Substitutions in a minibinder against DNA topoisomerase

The target was DNA topoisomerase, possibly a single domain of it, with the sequence: MSDYLDRIKKIMELKSRSKALVVMEESLKKGFKYVVRDCDSEYLSFFSLKPKKYMDLGSWGYVNENAQGALPSTVILKNTDITEISWRNKQPIIITEFLKYQKAGLEDELFRVEEQR

The starting design was a 72-residue minibinder: MSPEDRAEVERQAEILFQRAKKGARKQGVSDERLRELVEEALRVLFAQGDPVETTVMKLKQFLIGVMEGKIR

Co-folded model of the target and the binder:
């Protein structure tokens, strides 16, 4: 694949990744604080309280105000670009911390791609 | 929900049921009772009309409630 096509592909991947980060910022406004990925999932899951990792189920979650038939509300986002959020994580990802470091790293990566022209 | 989406949820629910059995037994919930609970949860969830992945995620949260002894 030509260097030009490789560079365009990388820029498009970085832009797609940026769209997911915007969704994460919107989730903060709705009160979400944590983001995770279940085993083998193409989806990011968002929580307002710190979830626990349930190894048997392959899922993150928490026992909420009432297990007596109330089902928790949560938000999910289909995303395969943010691979560092995965079932390998030992702790749920704090959205504000992730956004801070990822925005800085994303800007640096886009600069390097432009310099390779 | 389409019949295909319902079938996919039911397929994933069977996998989750099998995974939850040990934890449910520790809470005194038999396999038969757990299947009844999952079927009832699915009736409620299907009525909500959510997409497949949202429905499955809600079922996972329900099963965590069973495995923690909050739902019997």
């Amino acid at each position: 694949m030509s260097d030009y096509l490789d560079r365009i592909k990388k820029i498009m991947e970085l832009k797609s990744r940026s769209k997911a980060l915007v969704v994460m910022e919107e989730s903060l406004k709705k009160g979400f604080k944590y983001v995770v990925r279940d085993c083998d999932s193409e989806y990011l899951s968002f929580f307002s309280l710190k979830p626990k990792k349930y190894m048997d189920l392959g899922s993150w979650g928490y026992v909420n105000e009432n297990a007596q038939g109330a089902l928790p509300s949560t938000v999910i986002l289909k995303n395969t670009d943010i691979t560092e959020i995965s079932w390998r994580n030992k702790q749920p990802i704090i959205i504000t911390e992730f956004l801070k470091y990822q925005k800085a790293g994303l800007e640096d990566e886009l600069f390097r791609v432009e310099e390779q022209r | 929900m389409s019949p295909e989406d319902r079938a996919e949820v039911e397929r994933q629910a069977e996998i989750l049921f099998q995974r939850a059995k040990k934890g449910a037994r520790k809470q005194g919930v038999s396999d038969e009772r757990l299947r009844e609970l999952v079927e009832e949860a699915l009736r409620v969830l299907f009525a909500q009309g959510d997409p497949v992945e949202t429905t499955v995620m809600k079922l996972k949260q329900f099963l965590i409630g069973v495995m923690e002894g909050k739902i019997r």

All structures and binding changes described here were predicted by computation, not observed in experiments.

Round 1. The binder substitution p.Gln61Asn was predicted to weaken binding relative to the starting design, which remained the template (the best design so far). In helix 3, Gln61 had hydrogen-bonded to the backbone of target Trp60 and Tyr62 and rested against target Pro72. Asparagine, with the same amide on a shorter side chain, only grazed the target, probably for lack of reach. Binder Glu68 also lost its packing against target Tyr54.

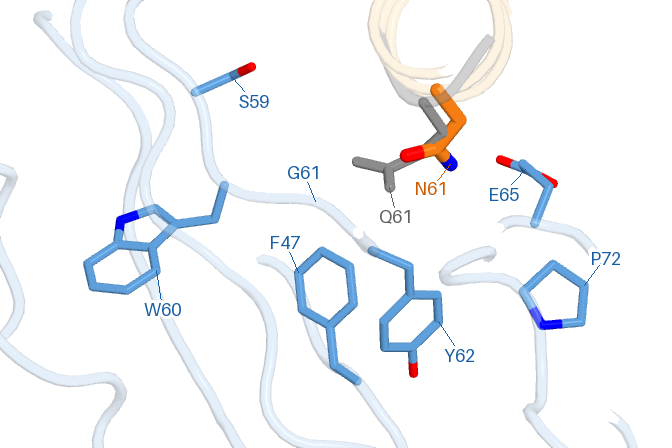
The p.Gln61Asn site near target Trp60, Tyr62 and Pro72, with the old side chain in gray, the new one in orange and target residues in blue. Here and below, any dashes link polar atoms that lie close in one sampled model; the text counts only contacts that most of the models share.

Round 2. Predicted affinity decreased sharply with p.Ile64Leu, and the template was unchanged. At this helix 3 position, leucine lay against target Tyr54, Leu57 and Gly61 just as isoleucine had, but binder Glu68 lost its salt bridge to target Lys52. Since the two side chains differ in branching rather than size, the result suggested that this site is sensitive to shape.

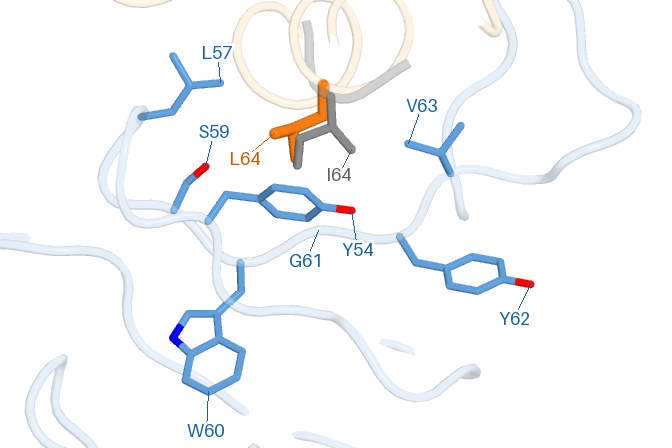
Binder p.Ile64Leu among target Tyr54, Leu57 and Gly61.

Round 3. In helix 1, p.Lys22Arg was predicted to strengthen binding, and the variant became the template. Lys22 had made no lasting contact with the target, whereas arginine just reached target Asp56. Its longer, still positive side chain may have been better placed to attract that carboxylate, although the contact was marginal. Binder Gln61 meanwhile lost its packing against target Pro72.

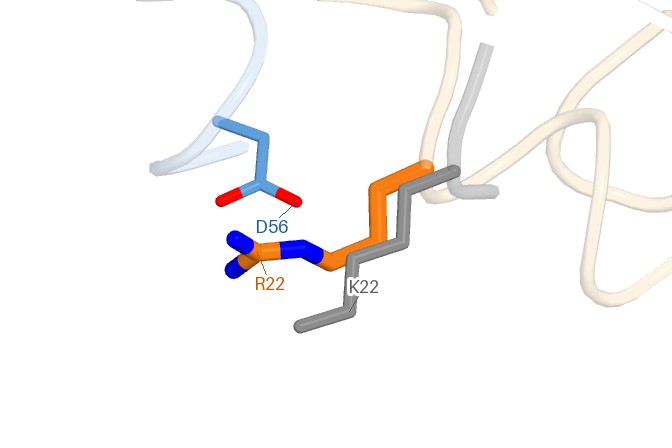
Binder p.Lys22Arg beside target Asp56.

Round 4. The substitution p.Ile64His was predicted to be strongly deleterious and was not kept. In the template, Ile64 sat against target Tyr54, Leu57, Gly61 and Val63. Histidine gave up Val63 but reached target Trp60 and hydrogen-bonded to target Ser59. Elsewhere, binder Met67 gained contact with target Asp56, while binder Leu16 came away from target Leu57. The new contacts apparently could not make up for placing a flat, polar ring in a largely nonpolar site.

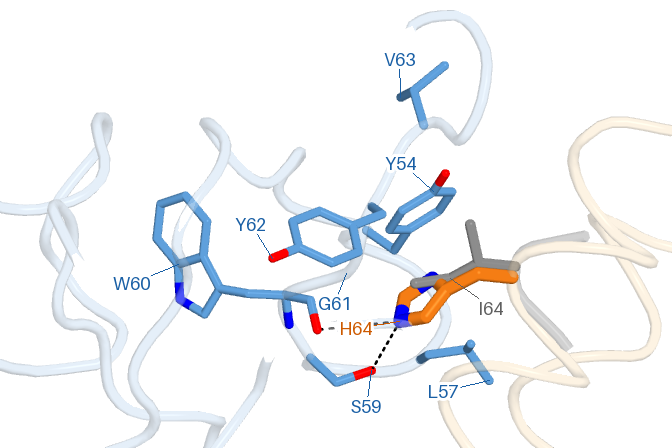
Binder p.Ile64His with target Tyr54, Leu57, Ser59, Trp60 and Gly61.

Round 5. With p.Ala20Glu, predicted affinity fell steeply, so alanine stayed. In helix 1, Ala20 had lightly touched target Leu57. The variant could not be placed on the target with confidence, leaving its contacts unknown. A larger, charged side chain may have been hard to accommodate beside that leucine and the acidic target Asp56.

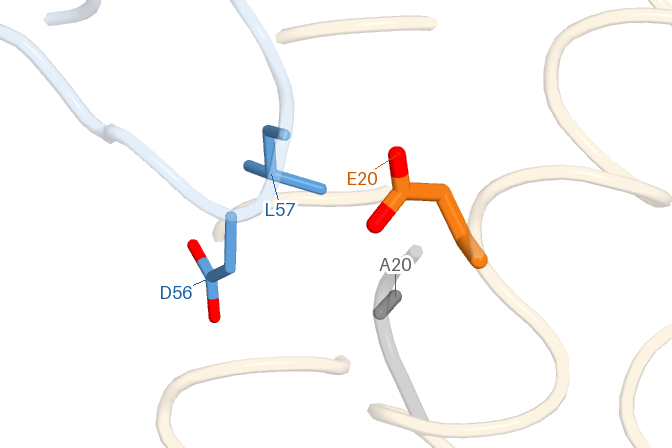
The p.Ala20Glu site with target Asp56 and Leu57.

Round 6. The p.Arg22Tyr substitution was expected to reduce affinity and was dropped. Both side chains only brushed target Asp56, so the contacts alone did not explain the difference. Taken with round 3, the result suggested a preference for positive charge combined with long reach, since tyrosine lacks the charge and lysine is shorter.

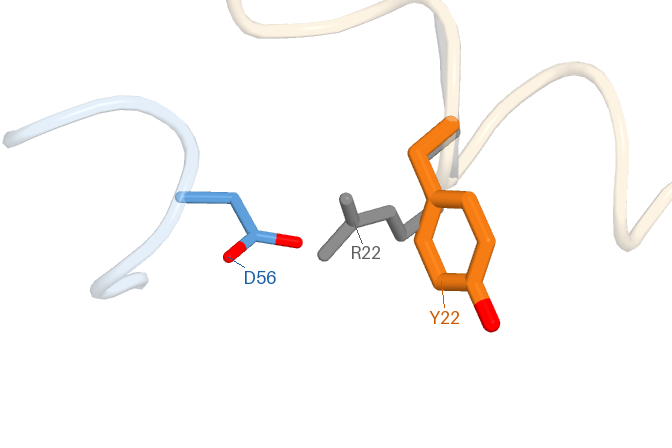
Binder p.Arg22Tyr next to target Asp56.

Round 7. Binding was predicted to weaken greatly with p.Gln61Ala, and the template stood. Here Gln61 made only glancing contacts with target Phe47, Trp60, Gly61, Tyr62 and Ser73, and alanine merely skimmed target Glu65. Such light contacts did not account for the size of the loss, though its direction again pointed to a need for glutamine's length and polar tip.

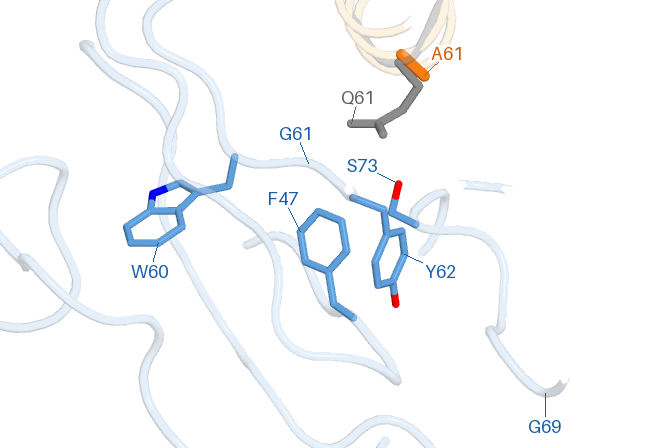
Binder p.Gln61Ala with target Phe47, Trp60, Gly61, Tyr62 and Ser73.

Round 8. In helix 3, p.Lys60Tyr was predicted to be highly deleterious and was discarded. Lys60 had formed a salt bridge with target Asp38 and lain against target Ser59. No reliable binding arrangement emerged for the variant. Loss of the charge pair and the bulk of the aromatic ring were both plausible causes.

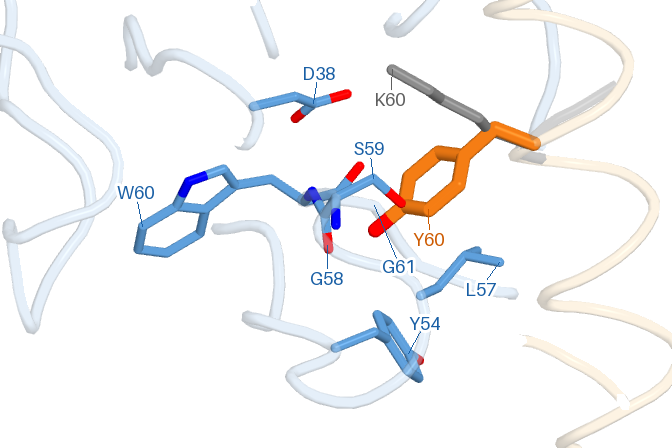
The p.Lys60Tyr variant laid onto the template's pose, with target Asp38 and Ser59.

Round 9. The substitution p.Glu53Pro was predicted to be about neutral, and the template kept glutamate. Glu53, in helix 3, had leaned on target Tyr43 and Ile76, and proline retained the Tyr43 contact. Proline often disrupts helices, but this position seemed to tolerate it. Glutamate had formed no salt bridge with the target, which may explain why its charge was dispensable.

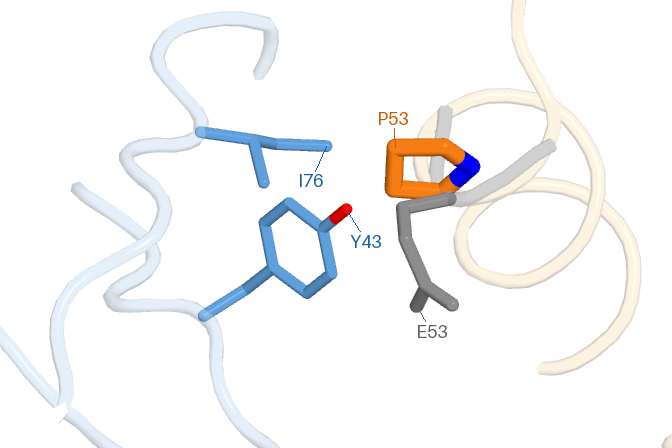
Binder p.Glu53Pro beside target Tyr43 and Ile76.

Round 10. Predicted affinity increased with p.Met57Arg, which joined Arg22 in the template. Binder Met57, in helix 3, had simply rested on target Thr74 and Ile76. Arginine formed a salt bridge with target Asp38, hydrogen-bonded to target Ser45 and the backbone of target Trp60, and lay along target Ser73 and Ile76. Its aliphatic stem probably stood in for methionine, while its charged tip engaged polar groups that methionine could not.

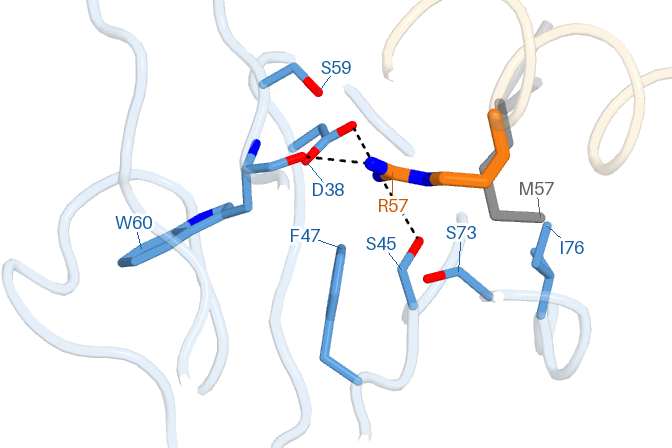
Binder p.Met57Arg with target Asp38, Ser45, Trp60, Ser73 and Ile76.

Round 11. In helix 1, p.Leu16Gln was predicted to weaken binding and was not carried forward. Leu16 had nestled against target Leu57, which glutamine scarcely touched. Binder Ile64 also lost its packing against that leucine, although binder Met67 gained contact with target Asp56. A polar amide likely loosened the nonpolar cluster around target Leu57.

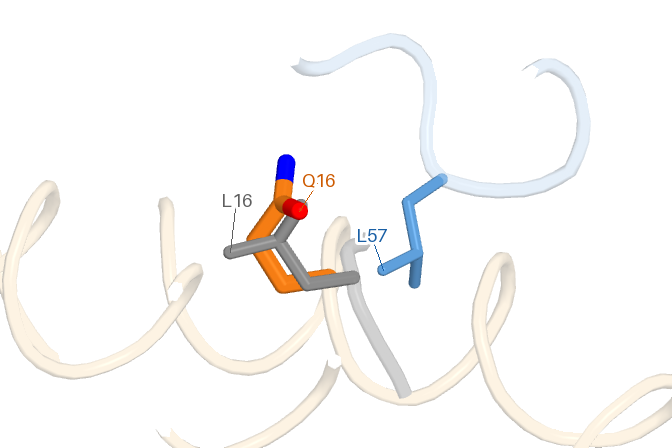
Binder p.Leu16Gln next to target Leu57.

Round 12. Tried again on the template carrying Arg22 and Arg57, p.Gln61Asn was expected to reduce affinity, and glutamine was retained. Gln61 had hydrogen-bonded to the backbone of target Tyr62 and pressed against target Tyr62 and Glu65. Asparagine made only faint contact with target Gly61. As in round 1, the shorter side chain appeared unable to bring its amide to the target backbone.

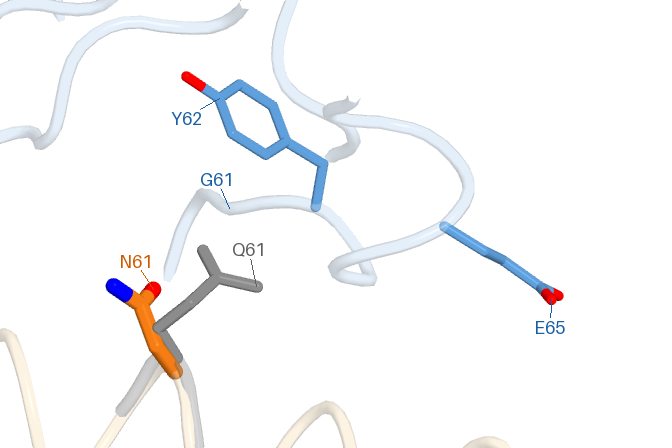
Binder p.Gln61Asn with target Gly61, Tyr62 and Glu65.

Round 13. The p.Arg57Gly substitution was predicted to be deleterious, leaving the template as it was. Glycine held no stable contact with the target, so arginine's salt bridge to target Asp38, its hydrogen bonds and its packing all disappeared. Binder Lys70 gained contact with target Val63. The missing side chain was the likeliest cause of the decline, and glycine may also have destabilized helix 3.

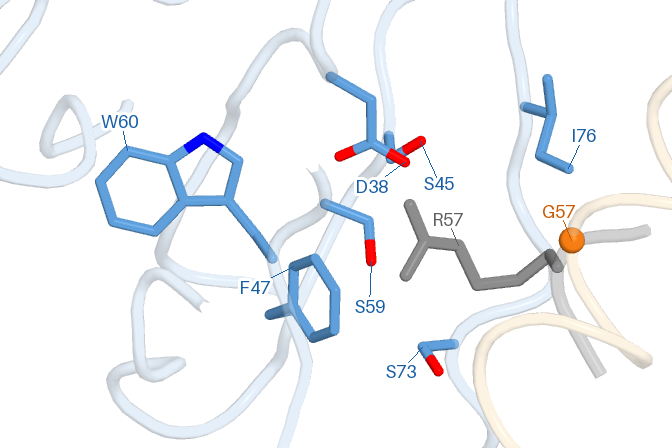
The p.Arg57Gly site with target Asp38, Ser45, Trp60, Ser73 and Ile76.

Round 14. Predicted affinity dropped by a wide margin with p.Ile64Tyr, which was set aside. Tyrosine kept isoleucine's contacts with target Tyr54, Leu57 and Gly61, extended to target Tyr62 and Val63, and hydrogen-bonded to target Ser59 and the Trp60 backbone. However, the binder shifted on the target. Binder Leu16 left target Leu57, binder Glu53 left target Tyr43, and binder Arg57 lost its salt bridge to target Asp38. Like leucine and histidine, tyrosine seemed to fit here only at the expense of contacts elsewhere.

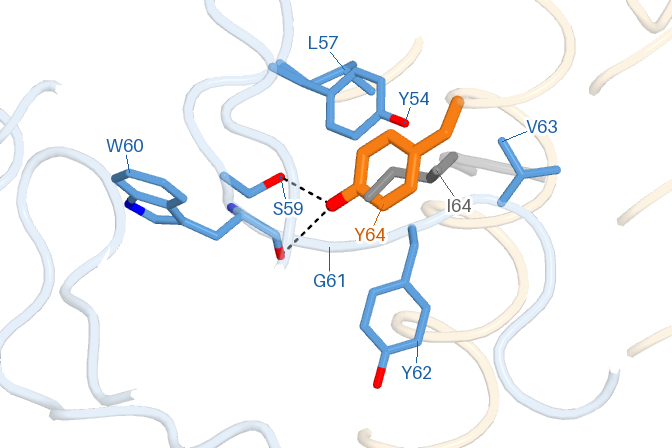
Binder p.Ile64Tyr among target Tyr54, Leu57, Ser59, Trp60, Tyr62 and Val63.

Round 15. In helix 3, p.Gly65Asn was predicted to be beneficial and entered the template. Gly65 had made no persistent target contact, and asparagine only grazed target Tyr62 and Glu65. Those contacts offered little explanation. A modest polar side chain may have suited this edge of the interface, or replacing a flexible glycine may have steadied the helix.

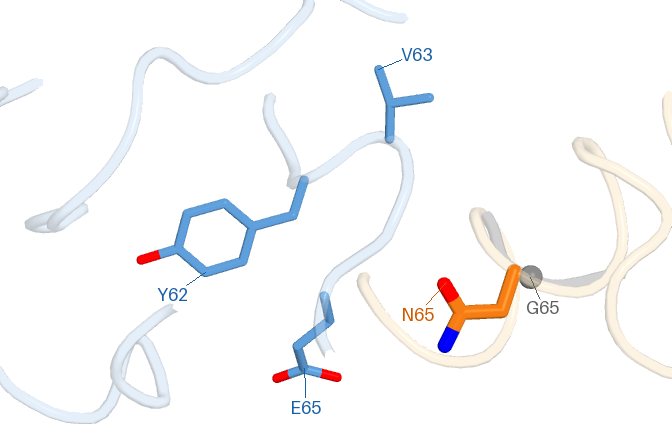
Binder p.Gly65Asn near target Tyr62 and Glu65.

Round 16. Predicted affinity was essentially unchanged by p.Thr54Glu, so threonine stayed. Either side chain at this helix 3 position only skirted target Thr74 and Ile76. Binder Arg57 exchanged its packing against target Ser73 for Thr74, and binder Gln61 exchanged target Glu65 for Leu71. The position appeared peripheral, and the nearby rearrangements may have balanced out.

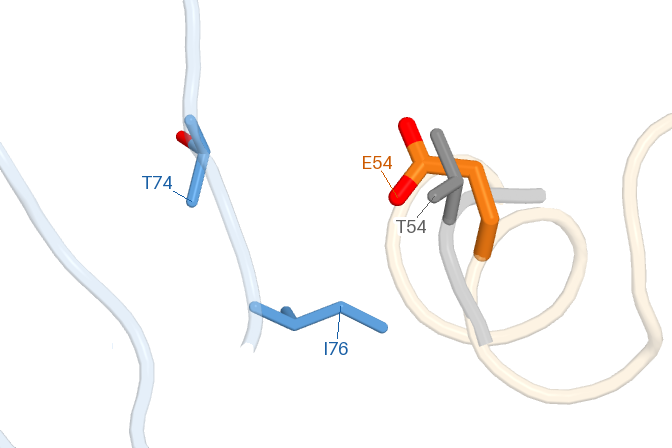
Binder p.Thr54Glu beside target Thr74 and Ile76.

Round 17. The substitution p.Asn65His was predicted to weaken binding and was not adopted. Histidine brushed target Tyr62 and Glu65, as asparagine had, and also just reached target Val63. The contacts gave no clear reason for the loss, though the ring may have been too bulky for a position where asparagine had also outdone glycine.

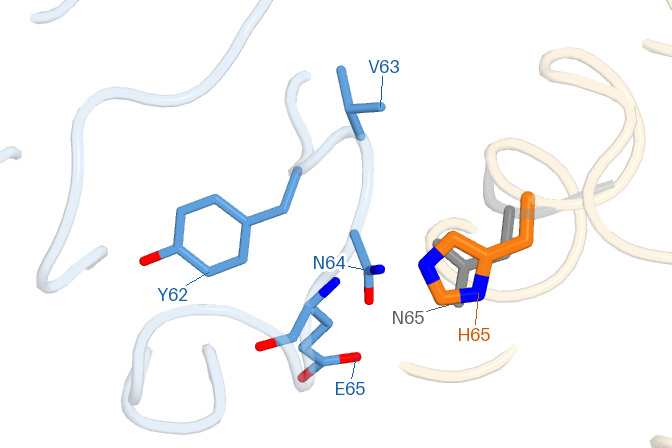
Binder p.Asn65His with target Tyr62, Val63 and Glu65.

The best design overall was p.Lys22Arg/p.Met57Arg/p.Gly65Asn, which was predicted to bind far more strongly than the starting design: MSPEDRAEVERQAEILFQRAKRGARKQGVSDERLRELVEEALRVLFAQGDPVETTVRKLKQFLINVMEGKIR

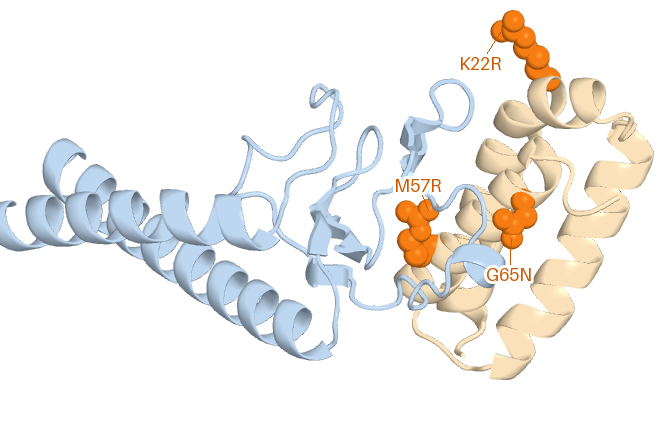
The whole final complex, with the target in pale blue, the binder in pale orange and the side chains that differ from the start as orange spheres.

The final interface was modelled with confidence, with helix 3 supplying most of it and helix 1 in support. The predictions favored a nonpolar cluster around target Leu57, formed by binder Leu16, Leu63, Ile64 and Met67, with binder Arg19 lying against that leucine and hydrogen-bonding to its backbone. Position 64 was especially selective for isoleucine: even leucine fared much worse, as did rings that made more local contacts.

Around that cluster, the predictions favored long charged or polar side chains matched to the target. Binder Arg57 and Lys60 both paired with target Asp38, and Arg57 also hydrogen-bonded to the target's Trp60 backbone and, in the final model, to its Ser59 rather than Ser45. In that model, binder Arg22 formed a salt bridge with target Asp56, while binder Glu68 paired with target Lys52 and hydrogen-bonded to target Tyr54. Position 61 did best with glutamine, which could reach the backbone of target Tyr62, and position 65 with asparagine. Binder positions 53 and 54 each tolerated the one substitution tried.

The predictions argued against shortening binder Gln61, stripping the side chain from Arg57, exchanging Arg22 or Lys60 for tyrosine, enlarging Asn65 to histidine, or putting polar or charged groups at positions 16 and 20, beside target Leu57. Above all, they favored adding complementary polar contacts while leaving the fit of the nonpolar cluster intact.